Scientist: The target is a Roadblock/LAMTOR2 domain-containing protein from a Candidatus Lokiarchaeota archaeon.

Target sequence: MSKAEIEPKLAGIMSEIAEVEGIVAFDPKGDVISGQTIGGDDVQKIAKTASDLLPRLTLLGSSIQKGSPREVTIGLTKGYAIIVFGTKYSIMCFVGEDAKTQLGLLSRQIKEIAN

Starting binder: NVSFAEVAGDNKRASGLLKENKKEAYQIYDEVFERAEREGLGLSSREIYRLALDELERRLAAA

Predicted structure:
């Protein structure tokens, strides 16, 4: 889980998809590996908060006998967030409400980095 | 965590340029990163973001 390997890949997503407002890679403990945002976001708090969803999503997946969570997409009043719980590390990105059509591309791109 | 936002710090002009030119800023980051790898420069992440931000400012001042 090298910062040097992850950081340029996150930068690539930021440069390719204009609607992405932030992208954060974090380890299973919720510690930031690399975080890129266009504002003054608290990337460590974001990563920890996103990581804290995993136990509940795991319980949900187990309860419906569908296994472990791989991805969640969250519709929010002012945008969207995608979290991929990858095999190497997790990645969360967030976008504004005008970027709904980019969610599929984003999901595919961050899955390739996280797995 | 090193990022454009961290390197810009409290500099409102630099932060504003990053917000308005996100795509170009990260394209320049990619260019600097690739050059550093090709030439074996051994630049830290902070140095790459600093160079990219400086180049963004240069390009916008020249336009």
């Amino acid at each position: 889980m090298s910062k040097a390997e992850i950081e340029p890949k996150l930068a690539g997503i930021m440069s390719e998809i204009a609607e992405v407002e932030g992208i954060v890679a974090f380890d299973p403990k919720g510690d930031v590996i690399s975080g890129q945002t266009i504002g003054g976001d608290d990337v460590q708090k974001i990563a920890k908060t996103a990581s804290d969803l995993l136990p509940r999503l795991t319980l949900l997946g187990s309860s419906i006998q569908k296994g472990s969570p791989r991805e969640v997409t969250i519709g929010l009043t002012k945008g969207y967030a995608i979290i991929v719980f990858g095999t190497k590390y997790s990645i969360m990105c967030f976008v504004g409400e005008d970027a709904k059509t980019q969610l599929g591309l984003l999901s595919r791109q961050i899955k390739e980095i996280a797995n | 965590n090193v990022s454009f936002a961290e390197v810009a710090g409290d500099n409102k002009r630099a932060s504003g340029l990053l917000k308005e030119n996100k795509k170009e800023a990260y394209q320049i980051y990619d260019e600097v990163f690739e050059r550093a790898e090709r030439e074996g420069l051994g630049l830290s992440s902070r140095e790459i973001y600093r160079l990219a931000l400086d180049e963004l400012e240069r390009r916008l001042a020249a336009a």

Colleague: All structures here, and all judgments of whether a change helps, harms or preserves binding, are computed rather than measured.

Scientist: What does p.Phe4His + p.Gln27Leu do, in the binder's first and third helices?

Colleague: Neither original residue has known partners, since the starting binder has no reliable placement. The mutant scores below it and is also unplaced, so the start remains our template.

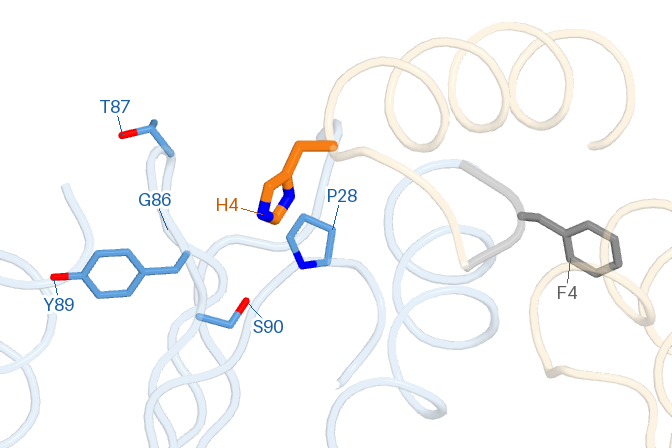
Overlay of p.Phe4His near target Pro28, Thr87 and Tyr89, with old side chains gray, new ones orange and target residues blue. Each close-up shows one of several predicted models, with close polar atoms joined by dashes; the discussion ignores those that don't recur across predictions.

Scientist: And p.Lys23Asn, in helix 3?

Colleague: Lys23 likewise has no dependable contacts. The predicted effect is about neutral, and the shorter, uncharged asparagine leaves the binding mode unresolved. The template stays.

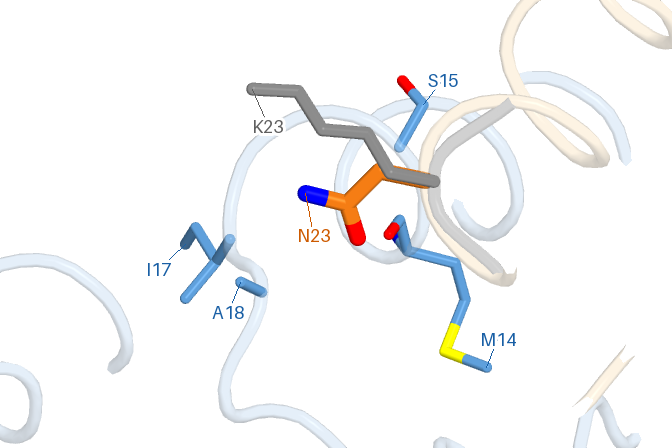
The change p.Lys23Asn beside target Met14, Ser15 and Ala18.

Scientist: How about p.Tyr26Phe, removing a hydroxyl from the same helix?

Colleague: Tyr26's partners are uncertain too. The change is computed to be unfavorable and is dropped, with no trustworthy pose to explain why.

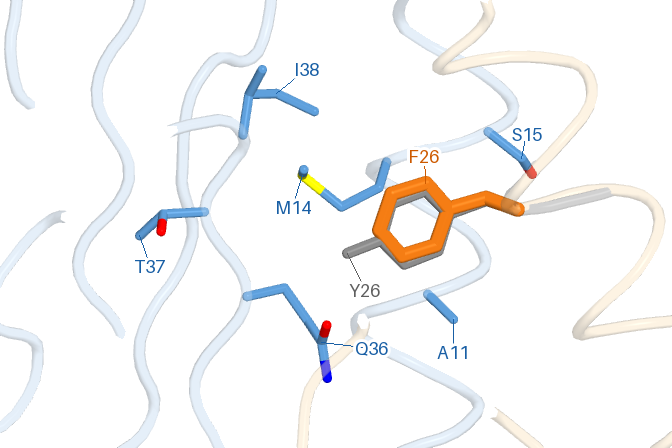
The change p.Tyr26Phe with target Ala11, Met14, Ser15 and Gln36.

Scientist: Next is p.Ser3Thr + p.Lys19Ile + p.Tyr29Phe, in the opening loop, helix 2 and helix 3, again without established contacts.

Colleague: That is expected to reduce affinity. The mutant is greasier but still unplaced, and we keep the template.

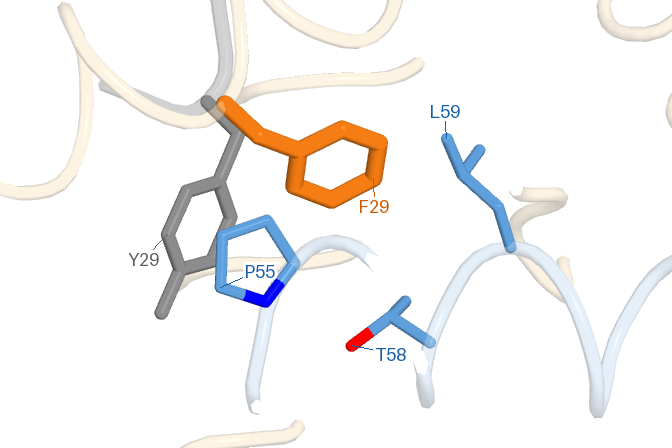
Overlay of p.Tyr29Phe near target Pro55, Thr58 and Leu59.

Scientist: What about p.Asp30Leu + p.Phe33Arg, a turn apart on helix 3 of the unplaced binder?

Colleague: The modelled interaction gets stronger, and this becomes the template. A credible pose appears. Leu30 rests against target Pro8 and Ala11, while Arg33 lies on Pro8 and hydrogen-bonds to the backbone of target Ala4. Leucine plausibly suits that nonpolar patch better than aspartate, though the changes arrive together and neither can take sole credit.

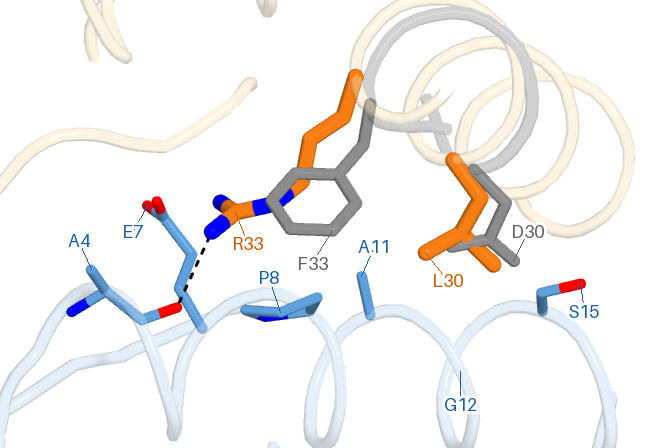
The changes p.Asp30Leu + p.Phe33Arg facing target Ala4, Glu7, Pro8 and Ala11.

Scientist: Now p.Lys23Ile + p.Tyr29Trp. What do the old residues touch?

Colleague: Lys23 grazes target Ser15, and Tyr29 lies against target Glu7 and Ala11, hydrogen-bonding to Glu7. The mutant scores far below the template, which stays, and the pose becomes unreliable. Tryptophan may be too bulky, or isoleucine awkward beside Ser15.

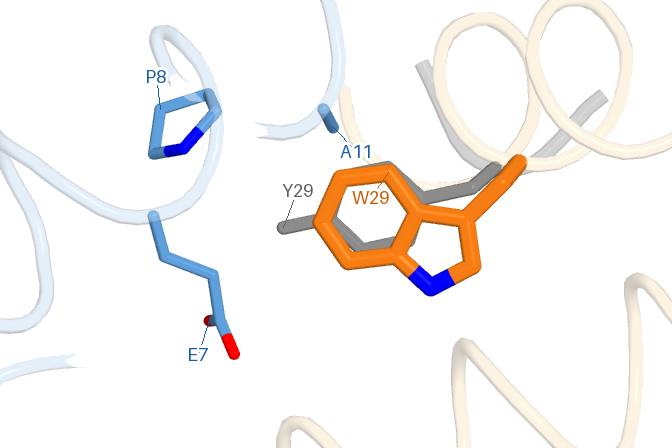
Overlay of p.Tyr29Trp beside target Glu7, Pro8 and Ala11.

Scientist: Consider p.Asn1Leu + p.Lys19Arg. The binder's terminal Asn1 hydrogen-bonds to the backbone of target Gly35, and Lys19 leans on target Ile38.

Colleague: Predicted affinity hardly moves, so neither is kept. Leu1 meets target Val32, and Arg19 still covers Ile38. Binder Leu18 gains contact with Ile38 and Lys23 with target Glu16, but binder Tyr29 and Ser45 lose their hydrogen bonds to target Glu7. Gains and losses may cancel.

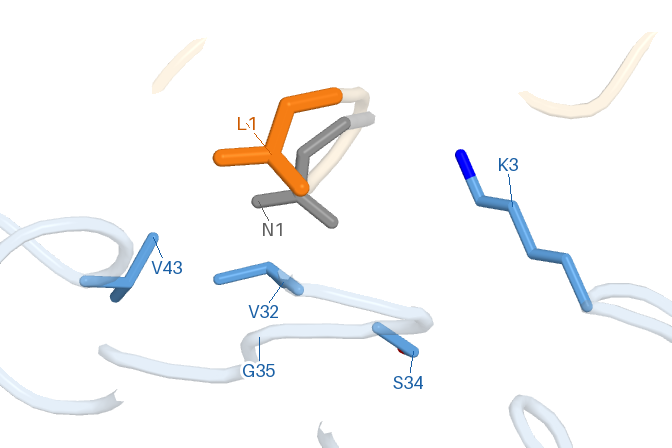
The change p.Asn1Leu among target Val32, Gly35 and Val43.

Scientist: What does p.Tyr26Phe do on this template? Tyr26 sits against target Ala11, Met14, Ser15 and Gln36, hydrogen-bonding to Gln36.

Colleague: It scores about level and is not adopted. Phe26 keeps the same neighbors without the hydrogen bond, suggesting that the ring matters more than the hydroxyl in this pose.

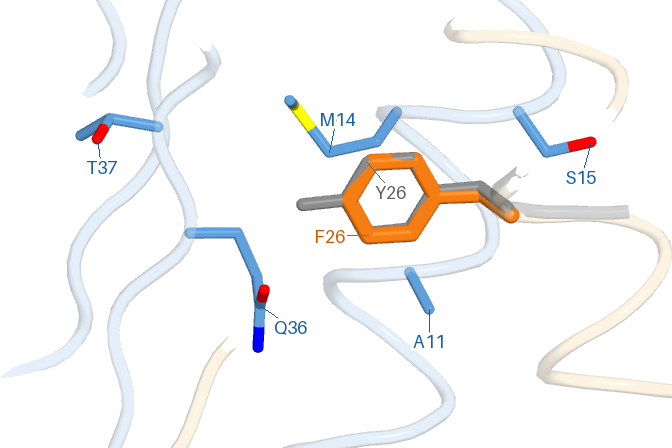
The change p.Tyr26Phe against target Ala11, Met14, Ser15 and Gln36.

Scientist: And p.Lys23Ser, where the lysine only brushes target Ser15?

Colleague: That is expected to enhance affinity greatly, giving a new template. Ser23 nestles against Ser15, with hydrogen bonds involving the backbones of both residues. Binder Val2 gains a backbone hydrogen bond to target Gln36, although Tyr29 loses its bond to target Glu7. A small polar side chain probably lets the helices approach closely, and this time the change is isolated.

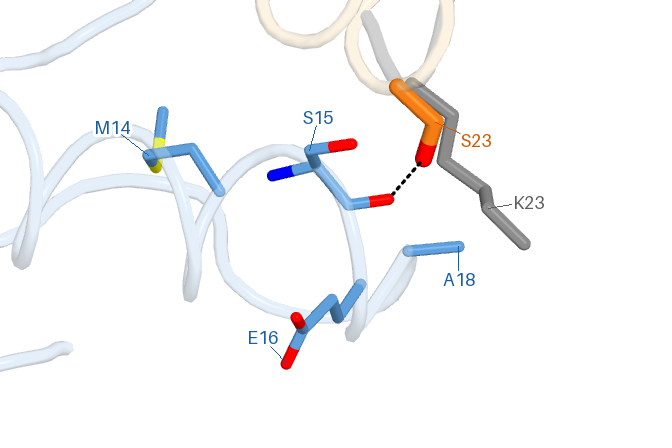
The change p.Lys23Ser beside target Met14, Ser15 and Glu16.

Scientist: Take p.Tyr26Phe + p.Tyr49Phe. Tyr26 has its earlier contacts, and Tyr49, in helix 4, touches target Glu7 and hydrogen-bonds to both Glu7 and Gln36.

Colleague: The predicted effect is strongly negative, with no dependable pose, so the template holds. Losing both hydroxyls might leave those polar target residues short of partners, but that is tentative.

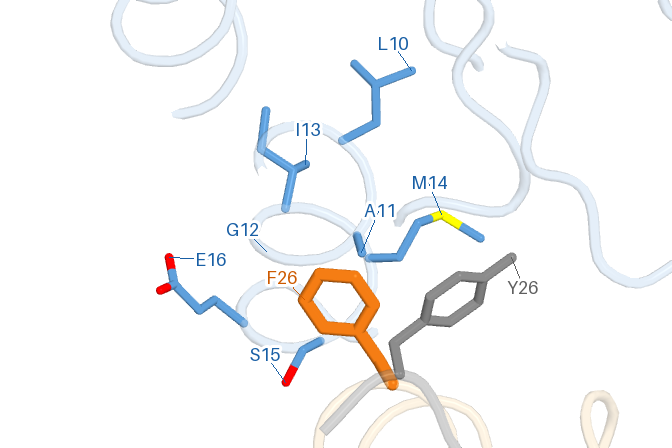
Overlay of p.Tyr26Phe near target Ala11, Met14 and Ser15.

Scientist: What of p.Tyr26Phe + p.Gln27His? Tyr26 is as before, and Gln27 just reaches target Ser15.

Colleague: The modelled interaction gets weaker, and the pair is discarded. Phe26 keeps its packing without the bond to target Gln36, and His27 only skims Ser15. These modest differences don't reveal which change is responsible.

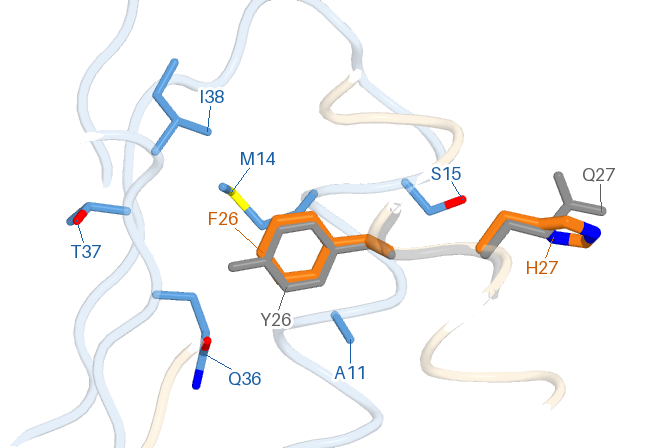
The changes p.Tyr26Phe + p.Gln27His near target Met14, Ser15 and Gln36.

Scientist: Then p.Asn11Asp + p.Tyr26Phe + p.Tyr49Phe. Asn11 is in a binder loop with no lasting target contact, and both tyrosines still hydrogen-bond to the target.

Colleague: This is computed to be favorable, and all three enter the template. Phe26 keeps its packing, and Phe49 lies against target Glu7 and Gln36. Binder Tyr29 now packs against Glu7 and Pro8 and regains its bond to Glu7, while Asn1 leaves target Val43.

Scientist: With the same two phenylalanines as before?

Colleague: Yes, so the hydroxyls are not essential. Only Asp11 separates this from the earlier double mutant, yet it makes no persistent contact either. It might influence the loop or overall charge; the contacts don't explain the reversal.

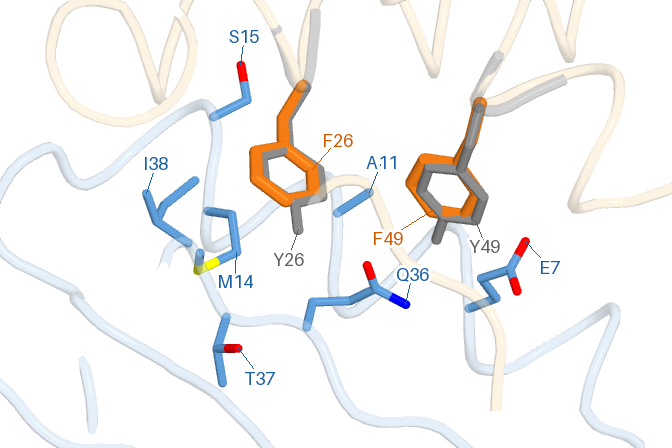
The changes p.Tyr26Phe + p.Tyr49Phe with target Glu7, Ala11, Met14 and Gln36.

Scientist: How does p.Lys19Arg + p.Arg33Phe + p.Ser45Asp fare? Lys19 rests on target Ile38. Arg33 forms a salt bridge with target Glu7 alongside its Ala4 and Pro8 contacts, and Ser45, in helix 4, hydrogen-bonds to Glu7.

Colleague: It scores far below the template and is set aside. Arg19 still meets Ile38, but Phe33 retains only Pro8, and Asp45 merely grazes target Lys3. Binder Tyr29 loses its Glu7 bond and Pro8 contact. Binder Asn1 gains target Val43, and Phe4 a backbone bond to target Gln36, apparently without compensating. Stripping Glu7 of partners while bringing another negative charge nearby is a likely cause.

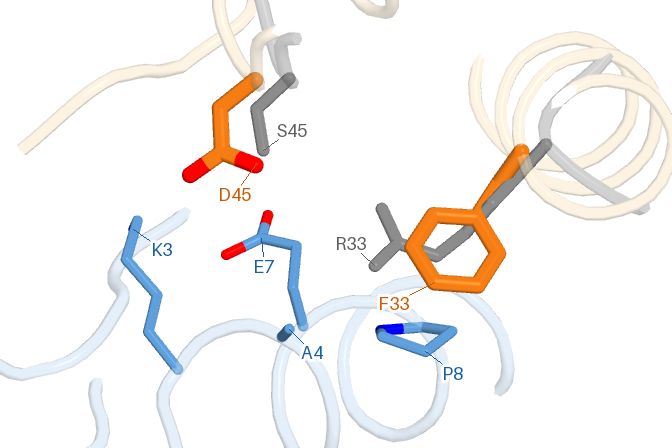
The changes p.Arg33Phe + p.Ser45Asp near target Lys3, Ala4, Glu7 and Pro8.

Scientist: What about p.Leu18Phe + p.Lys22Asn + p.Ser45Ala?

Colleague: Leu18, in helix 2, touches target Ile38, and Ser45 bonds to target Glu7. Lys22, in helix 3, lies along target Met14, Ala18 and Ile38 and hydrogen-bonds to the backbones of Met14, Ile17 and Val20. The mutant is expected to reduce affinity sharply, so the template stands. None of the replacements holds a stable contact, and binder Asn1 loses target Val32. Asparagine is probably too short to reach the carbonyls that lysine serves, and alanine has no hydroxyl for Glu7.

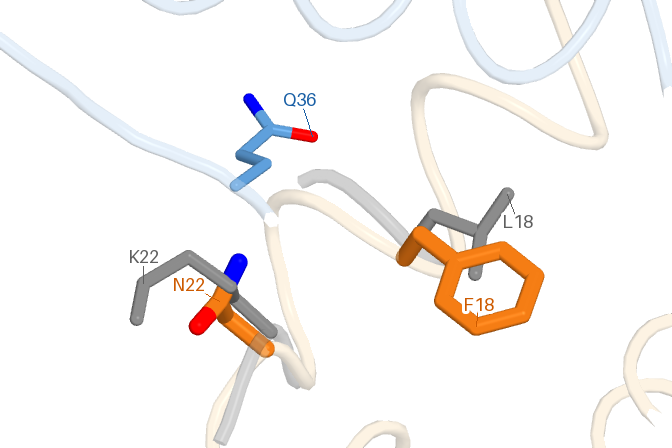
Overlay of p.Leu18Phe + p.Lys22Asn with target Gln36.

Scientist: And p.Leu18Pro + p.Lys19Leu + p.Lys22Gly? All three original residues touch target Ile38, and Lys22 has those backbone bonds.

Colleague: The modelled interaction gets much weaker and the placement becomes uncertain. Glycine removes the lysine's reach and charge, and both proline and glycine can destabilize helices, so several causes are plausible. Nothing carries forward.

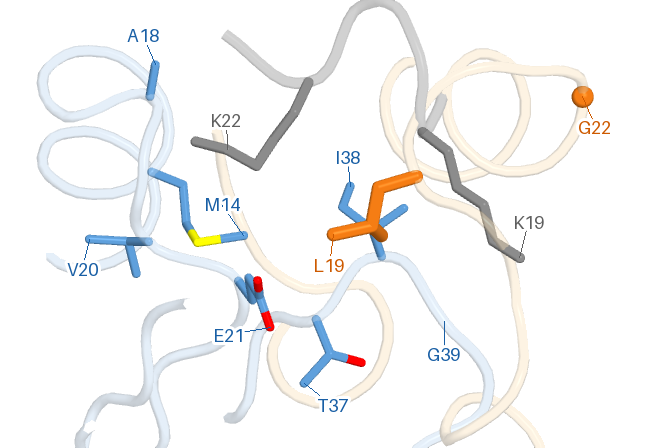
Overlay of p.Lys19Leu + p.Lys22Gly near target Met14, Ala18, Val20 and Ile38.

Scientist: What happens with p.Ser3Thr + p.Lys22Glu + p.Phe26Leu? Ser3 lightly touches target Gly35 and Gln36, Lys22 is as before, and Phe26 covers target Ala11, Met14, Ser15 and Gln36.

Colleague: The predicted effect is strongly negative, leaving no convincing pose. Glutamate cannot donate hydrogen bonds to backbone carbonyls, and leucine offers less surface than the ring, though their contributions can't be separated.

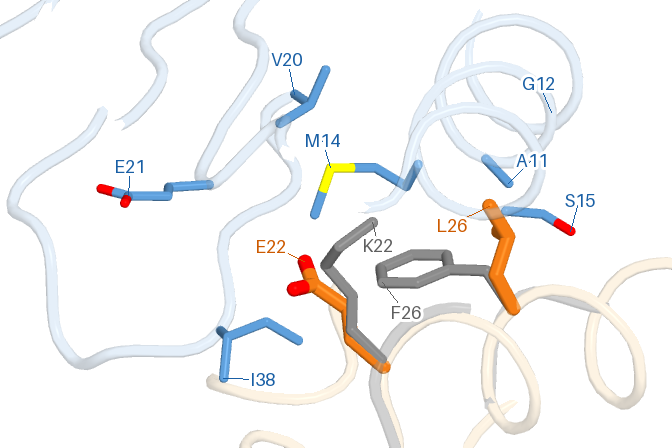
Overlay of p.Lys22Glu + p.Phe26Leu near target Ala11, Met14, Ser15 and Val20.

Scientist: Which design is best overall?

Colleague: The template carrying p.Asn11Asp + p.Lys23Ser + p.Tyr26Phe + p.Asp30Leu + p.Phe33Arg + p.Tyr49Phe. It scores far above the start and has a confidently predicted interface.

Final binder: NVSFAEVAGDDKRASGLLKENKSEAFQIYLEVRERAEREGLGLSSREIFRLALDELERRLAAA

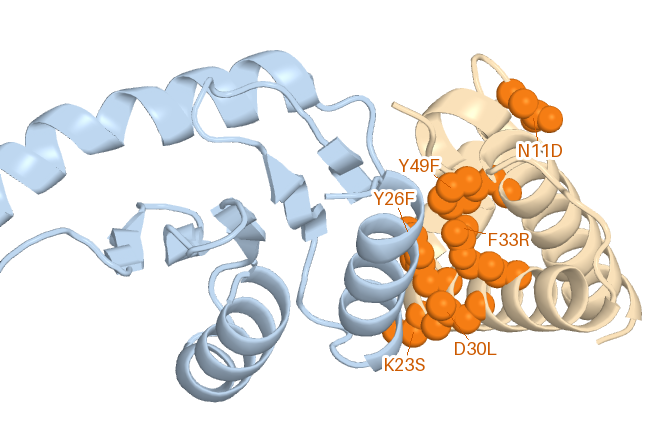
The whole final complex, with the target pale blue, the binder pale orange and side chains differing from the start as orange spheres.

Scientist: So what does this target want from a binder?

Colleague: The predictions favor an interface built around binder helix 3: small, polar Ser23 against target Ser15, an aromatic ring at 26 over target Ala11 and Met14, and nonpolar Leu30 on target Pro8 and Ala11. Lys22 reaches the target backbone at Met14, Ile17 and Val20, while binder Tyr29, Arg33 and Ser45 supply hydrogen bonds or positive charge to target Glu7. Around these, binder Leu18 and Lys19 cover target Ile38, Phe49 meets target Glu7 and Gln36, and the binder's first residues hydrogen-bond to the target's Gly35–Gln36 strand.

The predictions argue against bulk at binder position 23, replacing Lys22 with something short or acidic, and stripping Glu7 of its partners, although the last two lessons rest on combined changes. Phenylalanine at both 26 and 49 is favored only alongside Asp11, so judge each change on the template that carries it.